# Tuning a nanobody against a DUF1488 protein, swap by swap

An aspartate on a helix crowded with glutamates marks this site on the target, a DUF1488 domain-containing protein from Gammaproteobacteria. Tyrosines and aliphatic side chains lie around it. Every structure below was modelled, and every gain, loss or tie was computed rather than measured.

Target sequence: MNQAILFNDDLHFNKQHDAWSFTGQVSGQKITIYFHSMQLKQLAEIDNYTKYDLEEITELWLEKNEPEDNEIHIEMR

Starting nanobody: QLQLVESGGGLVQPGGSLRLSCEASGFLRGLRNMAWYRQAPGKQRELVAFIRYDDSTDYADSVKGRFTISRDNAKNTVYLQMNSLRPEDTAIYYCAKAALIAGLLYILYWGKGTPVTVSS

Backbone model:
């Protein structure tokens, strides 16, 4: 099922989940996206170009998958 | 609909030229980071050329000086100009949408491929 997402501008490191995270709206529901990557965890900040790539990764993930409990967990090697 | 559609492949003699095109549609932020890969029979896909959002490029050593990646953002199209073709360039050529995350290259979406055969 294809679901359009509207991203919020709230990318941050989530210490509880040990992952970079942002949110978006899918079908009127707020969805939280977590990026699990050893490489990303080493960064103190993420620039806008990397943010845009993370957004595209999320859009492509939604082409093949559905969020569970309003969360998306993306594993990156 | 997200799509990458390659065209321009075919049969060509050694020393000849081909120009491949890849038209992209449906991607939120346009072309950004794009690549050409190729796969010869029995081999793994290999990177041929890469163009970043800032138009900087990288090439496999085997094609440097012969191949040029470029793009036209207004047409949402990326190109691969292939000159001085050799039989070892025979492969299926794939357009790919890529991301650079913390210095690592991730392929997000593959095109269908266009075959190139270089033979006498």
């Amino acid at each position: 099922m294809n679901q359009a997402i509207l991203f919020n501008d709230d990318l941050h490191f989530n210490k509880q989940h040990d992952a970079w995270s942002f949110t978006g709206q899918v079908s009127g529901q707020k969805i939280t996206i977590y990026f699990h990557s050893m490489q990303l965890k080493q960064l103190a900040e993420i620039d806008n170009y990397t943010k845009y790539d993370l957004e595209e990764i999320t859009e492509l993930w939604l082409e093949k998958n559905e969020p569970e409990d309003n969360e998306i967990h993306i594993e990156m090697r | 609909q997200l799509q990458l559609v390659e065209s321009g492949g075919g049969l060509v003699q050694p020393g000849g030229s081909l120009r491949l095109s890849c038209e992209a549609s449906g991607f939120l932020r346009g072309l950004r980071n794009m690549a050409w890969y190729r796969q010869a029979p029995g081999k793994q896909r290999e990177l041929v050329a890469f163009i970043r959002y800032d138009d900087s490029t990288d090439y496999a050593d085997s094609v440097k000086g012969r191949f040029t990646i470029s793009r036209d953002n207004a047409k949402n199209t990326v190109y691969l100009q292939m000159n001085s073709l050799r039989p070892e360039d025979t492969a299926i050529y794939y357009c790919a949408k890529a991301a650079l995350i913390a210095g690592l290259l991730y392929i997000l979406y593959w095109g269908k491929g266009t075959p190139v055969t270089v033979s006498s």

That aspartate is target D53, and the starting nanobody reached it with both CDR1 and CDR3. All swaps were in the binder, each made on the best design so far, called the parent. Numbering is sequential along each chain, with no antibody scheme applied.

## Candidate 1: F27V

F27V ranked about level with the parent and was not kept. In CDR1, the phenylalanine had only grazed target E56, and valine made no lasting contact. The ring apparently contributed little here.

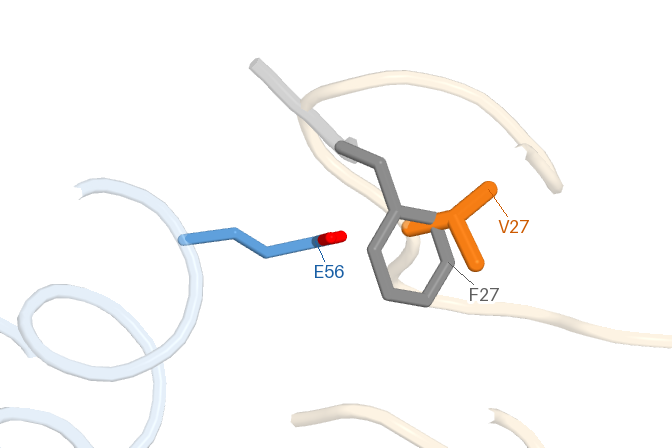
F27V beside target E56, with the old side chain in gray, the new one in orange and the target in blue. In every panel, a dashed line is a polar contact in that particular model; the text counts only contacts that most of the models share.

## Candidate 2: L100N

Predicted affinity hardly moved with L100N, so the parent stayed. This CDR3 position hydrogen-bonded to target D53 through its backbone, which asparagine did too. That probably explains why a polar side chain could stand in for a greasy one.

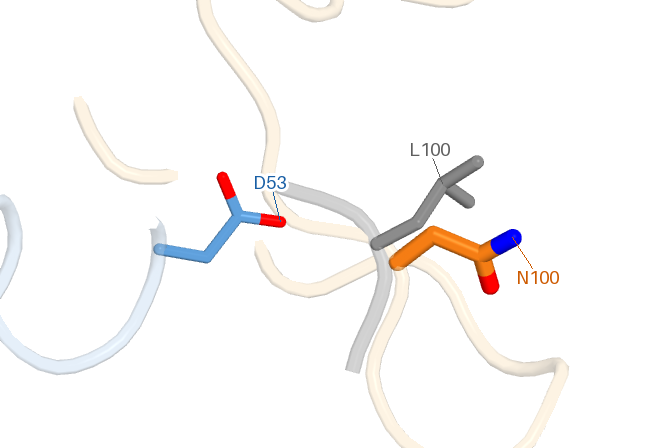
L100N next to target D53.

## Candidate 3: A98V, L104E, Y106R

Together, the CDR3 swaps A98V, L104E and Y106R tied with the parent and were set aside. V98 had no stable target contact. Where L104 had rested against target Q39, glutamate hydrogen-bonded to it and formed a salt bridge with target R77. R106 still lay against target M76 and R77 but lacked the tyrosine's hydrogen bond to the R77 backbone. Gains and losses may have cancelled.

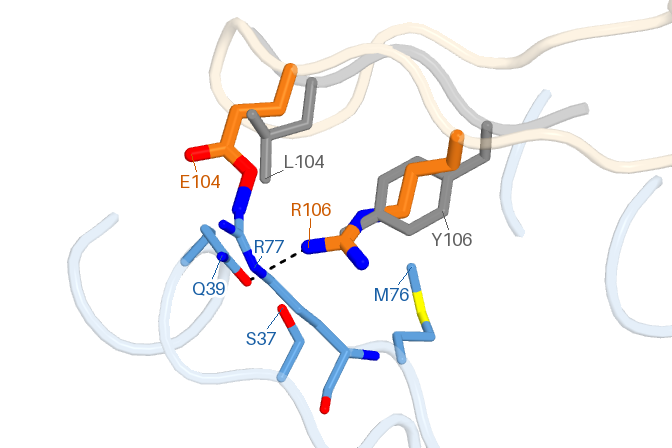
Y106R and L104E with target S37, Q39, M76 and R77.

## Candidate 4: K97A

K97A ranked lower and was dropped. The lysine, at the base of CDR3, had leaned on target E56 and formed a salt bridge with it. The variant could not be placed reliably on the target, so its contacts are unknown, but losing a positive charge facing an acidic helix is a plausible cause.

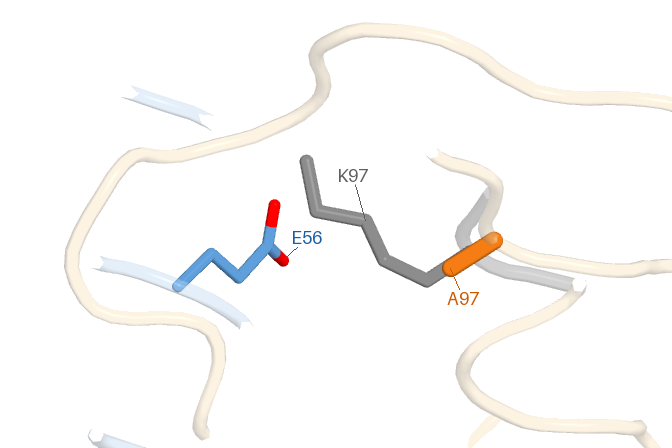
K97A and target E56.

## Candidate 5: A98V

With A98V alone, predicted affinity rose, and this became the parent. The contacts at that position don't explain it: alanine had brushed target D53, and valine held no consistent contact.

Elsewhere, binder F27 met target L60 and binder L108 met target E56, while binder I101 left target I57. The branched valine may have adjusted how CDR3 sat. The result also suggests that the other swaps in candidate 3 had jointly offset a benefit.

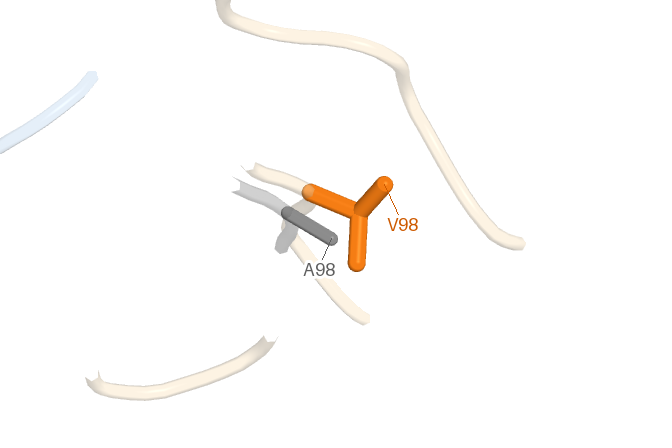
A98V, with no target residue near enough to draw.

## Candidate 6: Y106F, L108Y

Pairing Y106F with L108Y raised predicted affinity sharply, and both CDR3 swaps were carried forward. L108 had lain against target E56, I57 and L60. Tyrosine kept those contacts, extended to target D53 and hydrogen-bonded to both D53 and E56. Its ring suits the helix's hydrophobic patch, while its hydroxyl can donate to a carboxylate.

At binder position 106, phenylalanine stayed against target M76 and R77 and traded a hydrogen bond to target Q39 for packing. The contacts make Y108 the likelier contributor, but this candidate did not separate the two.

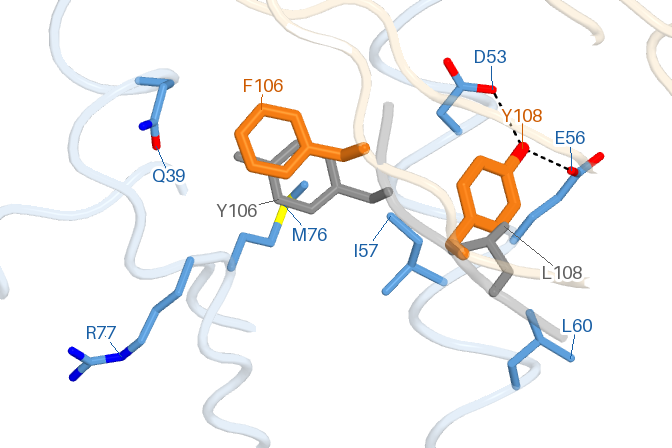
L108Y and Y106F among target Q39, D53, E56, I57, L60, M76 and R77.

## Candidate 7: R29K, Y109F

R29K with Y109F made no real difference to the ranking, and the parent stood. In CDR1, lysine stayed against target Y52 without the arginine's hydrogen bond. In CDR3, phenylalanine covered target L60 as tyrosine had. Both conservative swaps preserved packing, which seems to have been enough.

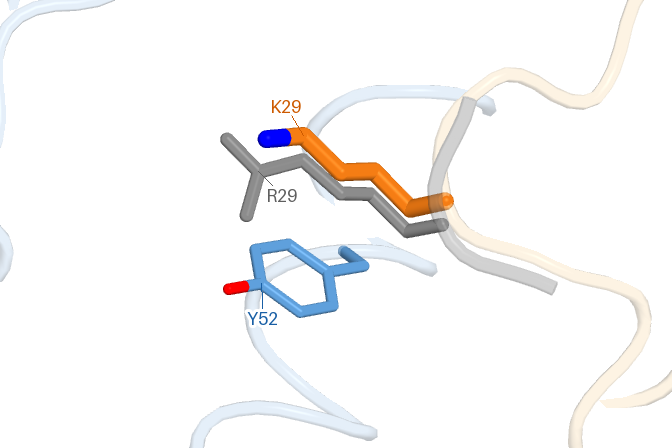
R29K beside target Y52.

## Candidate 8: R32N, A99H, A102Q

The combination of R32N, A99H and A102Q ranked far lower and was discarded. In the parent, CDR1's R32 lay against target Y49 and Y52 and formed salt bridges with D53 and E56. Binder A99 sat against target D53, while binder A102 only skimmed target Q39 and Q42.

No trustworthy placement emerged for the variant. Asparagine lacks the charge for those bridges and histidine may have crowded D53, but the blame cannot be divided.

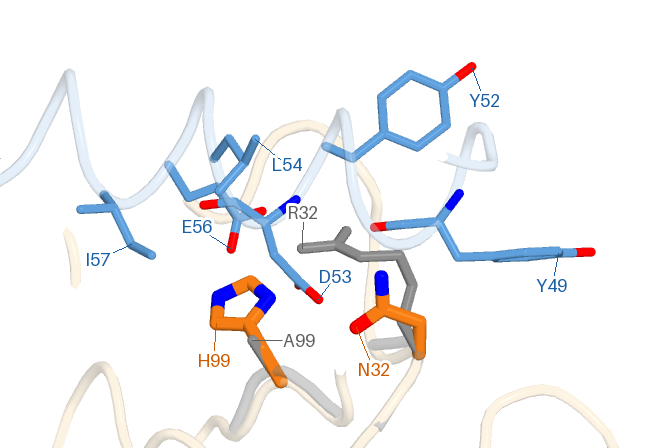
R32N and A99H laid onto the parent's pose, with target Y49, Y52, D53, L54, E56 and I57.

## Candidate 9: R32Y, L100T

R32Y plus L100T sent predicted affinity steeply down, and neither was kept. Y32 still touched target Y49 and Y52, but the salt bridges to D53 and E56 were gone. T100, like the leucine, made only glancing contact with target T50 and D53. The missing charge is therefore the likelier cause, with aromatic packing apparently a poor substitute.

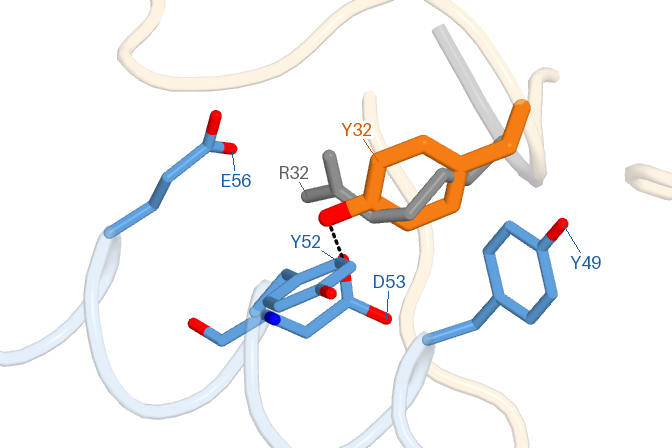
R32Y with target Y49, Y52, D53 and E56.

## Candidate 10: R32L, L104H, F106Y

The candidate carrying R32L, L104H and F106Y ranked lower, leaving the parent in place. Of the arginine's partners, leucine retained only target Y52. H104 still met target Q39, and Y106 lay against target I57 and M76, having left Q39 and R77. Binder R29 gained a salt bridge to target E55, which evidently did not make up for the combined losses.

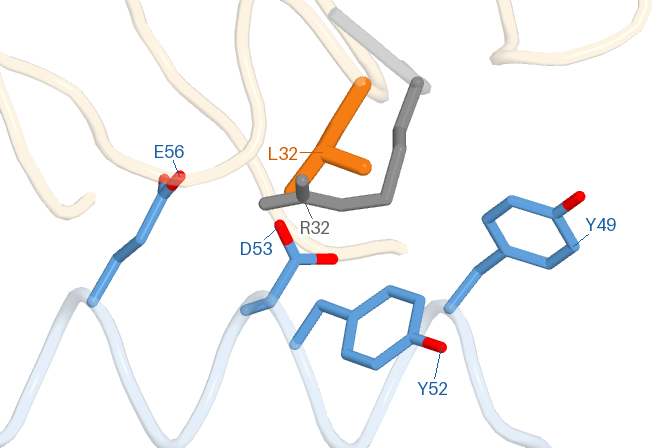
R32L facing target Y49, Y52, D53 and E56.

## Candidate 11: I107P, Y108L

With I107P and Y108L, predicted affinity fell, and the pair was rejected. Neither residue at binder position 107 had a settled target contact. Leucine at 108 still covered target I57 and L60 but lost the hydrogen bonds to D53 and E56. That fits a role for the tyrosine's polar contacts, though proline could also have affected the loop.

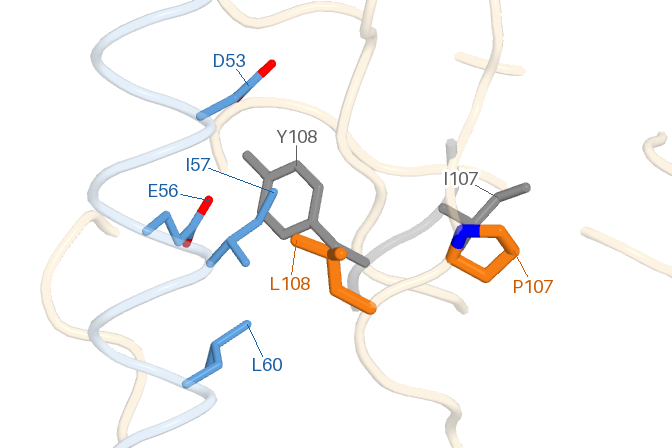
Y108L and I107P with target D53, E56, I57 and L60.

## Candidate 12: F27K, L100Q

F27K with L100Q ranked below the parent and went no further. F27 by now rested on target E56, which lysine scarcely reached, and Q100 only brushed target T50. Binder R29 even gained salt bridges to target E55 and E59, so the contacts give no clear explanation. Extra positive charge near the acidic helix was not automatically rewarded.

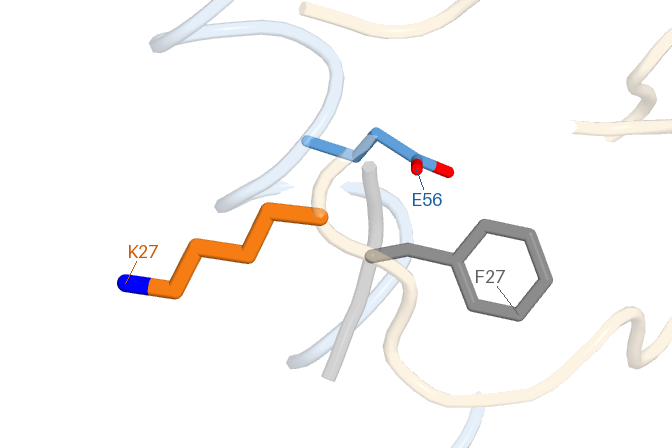
F27K near target E56.

## Candidate 13: R32D, Y109M

R32D and Y109M produced a large fall in predicted affinity and were not retained. Methionine kept the contact with target L60. Aspartate, however, gave up the arginine's salt bridges and its packing against the target tyrosines, and put a negative charge close to target D53. Repulsion probably compounded the lost attraction.

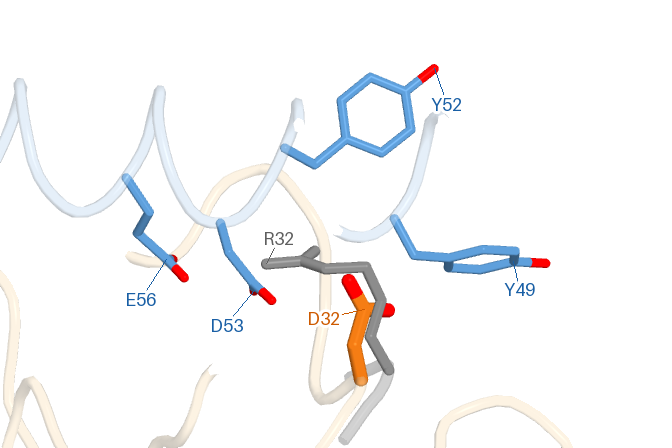
R32D among target Y49, Y52, D53 and E56.

## Candidate 14: F27V, R29K, I107P

Combined, F27V, R29K and I107P ranked higher and gave a new parent. V27 only grazed target E56, K29 stayed on target Y52 without a hydrogen bond, and P107 had no persistent contact.

The added contacts came from other binder residues: L2 met target E56, and L28 met target Y52 and E55. CDR1 may have settled closer, or proline may have stiffened CDR3, but no single swap can be credited. Proline's presence here does point to Y108L as the likelier problem in candidate 11.

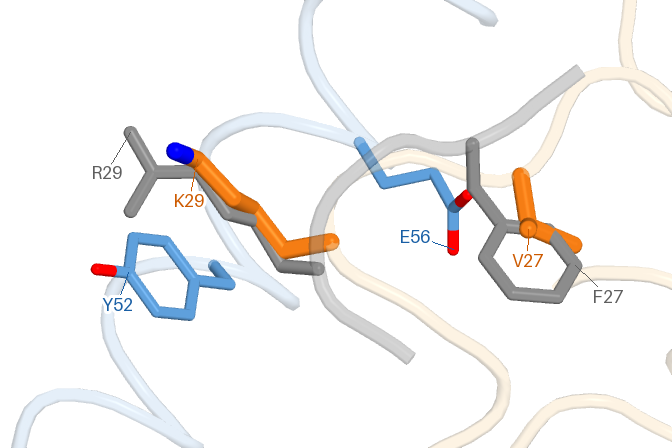
R29K and F27V with target Y52 and E56.

## Candidate 15: N33Q

N33Q left predicted affinity essentially unchanged and was not adopted. The CDR1 asparagine had lightly touched target D53, and the longer glutamine skimmed both D53 and Y49. Neither amide seemed to engage firmly.

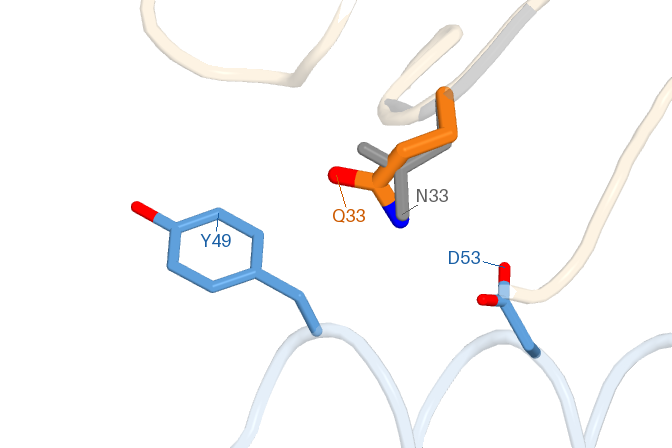
N33Q near target Y49 and D53.

## Candidate 16: Y108D

Y108D ranked far lower, so the parent was retained. Aspartate lost the hydrogen bonds to target D53 and E56 and hardly reached I57 and L60. The binder shifted, and the contacts that its L2 and L28 had gained in candidate 14 disappeared. A short, negative side chain probably suited neither the hydrophobic patch nor the acids, whereas leucine had at least covered the patch.

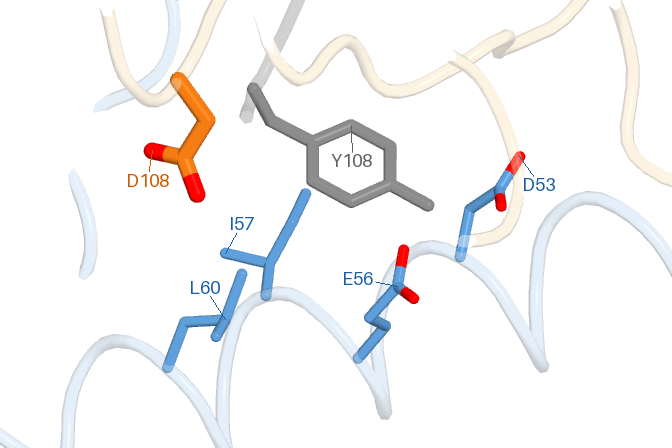
Y108D with target D53, E56, I57 and L60.

## The final design and what the target wants

Candidate 14 was the best overall and ranked far above the start. It carried F27V, R29K, A98V, Y106F, I107P and L108Y, and its interface was predicted with confidence.

Final sequence: QLQLVESGGGLVQPGGSLRLSCEASGVLKGLRNMAWYRQAPGKQRELVAFIRYDDSTDYADSVKGRFTISRDNAKNTVYLQMNSLRPEDTAIYYCAKVALIAGLLFPYYWGKGTPVTVSS

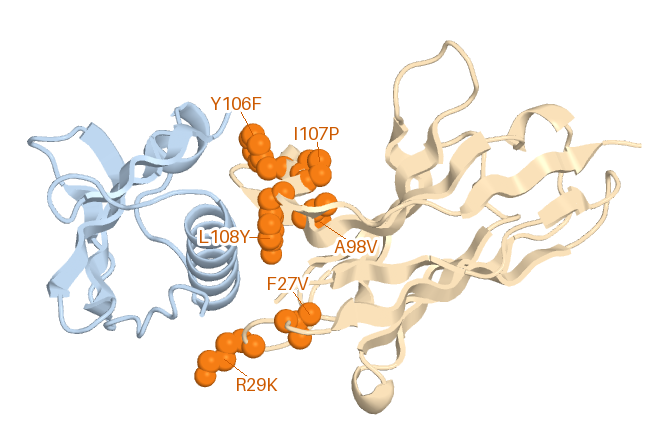
The final complex, with the target in pale blue, the binder in pale orange and the side chains that differ from the start as orange spheres.

The predictions favor a binder built around target D53 and E56. That means arginine at binder position 32 to bridge both acids while lying against target Y49 and Y52, lysine at 97 to pair with E56, and tyrosine at 108 to hydrogen-bond to the acids while covering target I57 and L60. Single swaps supported K97 and Y108. R32 was never changed alone, but every candidate lacking it ranked lower.

Around that core, the modelled interface used mostly nonpolar side chains. Binder L2, L28 and Y109 lined the acidic helix, and binder I101, L104 and F106 covered the patch formed by target Q39, L40, M76 and R77. The predictions also favor valine at binder position 98, despite its lack of direct contact, and tolerate conservative swaps at 29, 33 and 109. They disfavor removing the positive charge at 32 or 97, shrinking Y108 and, especially, placing an acid at 32 or 108 opposite the target's own.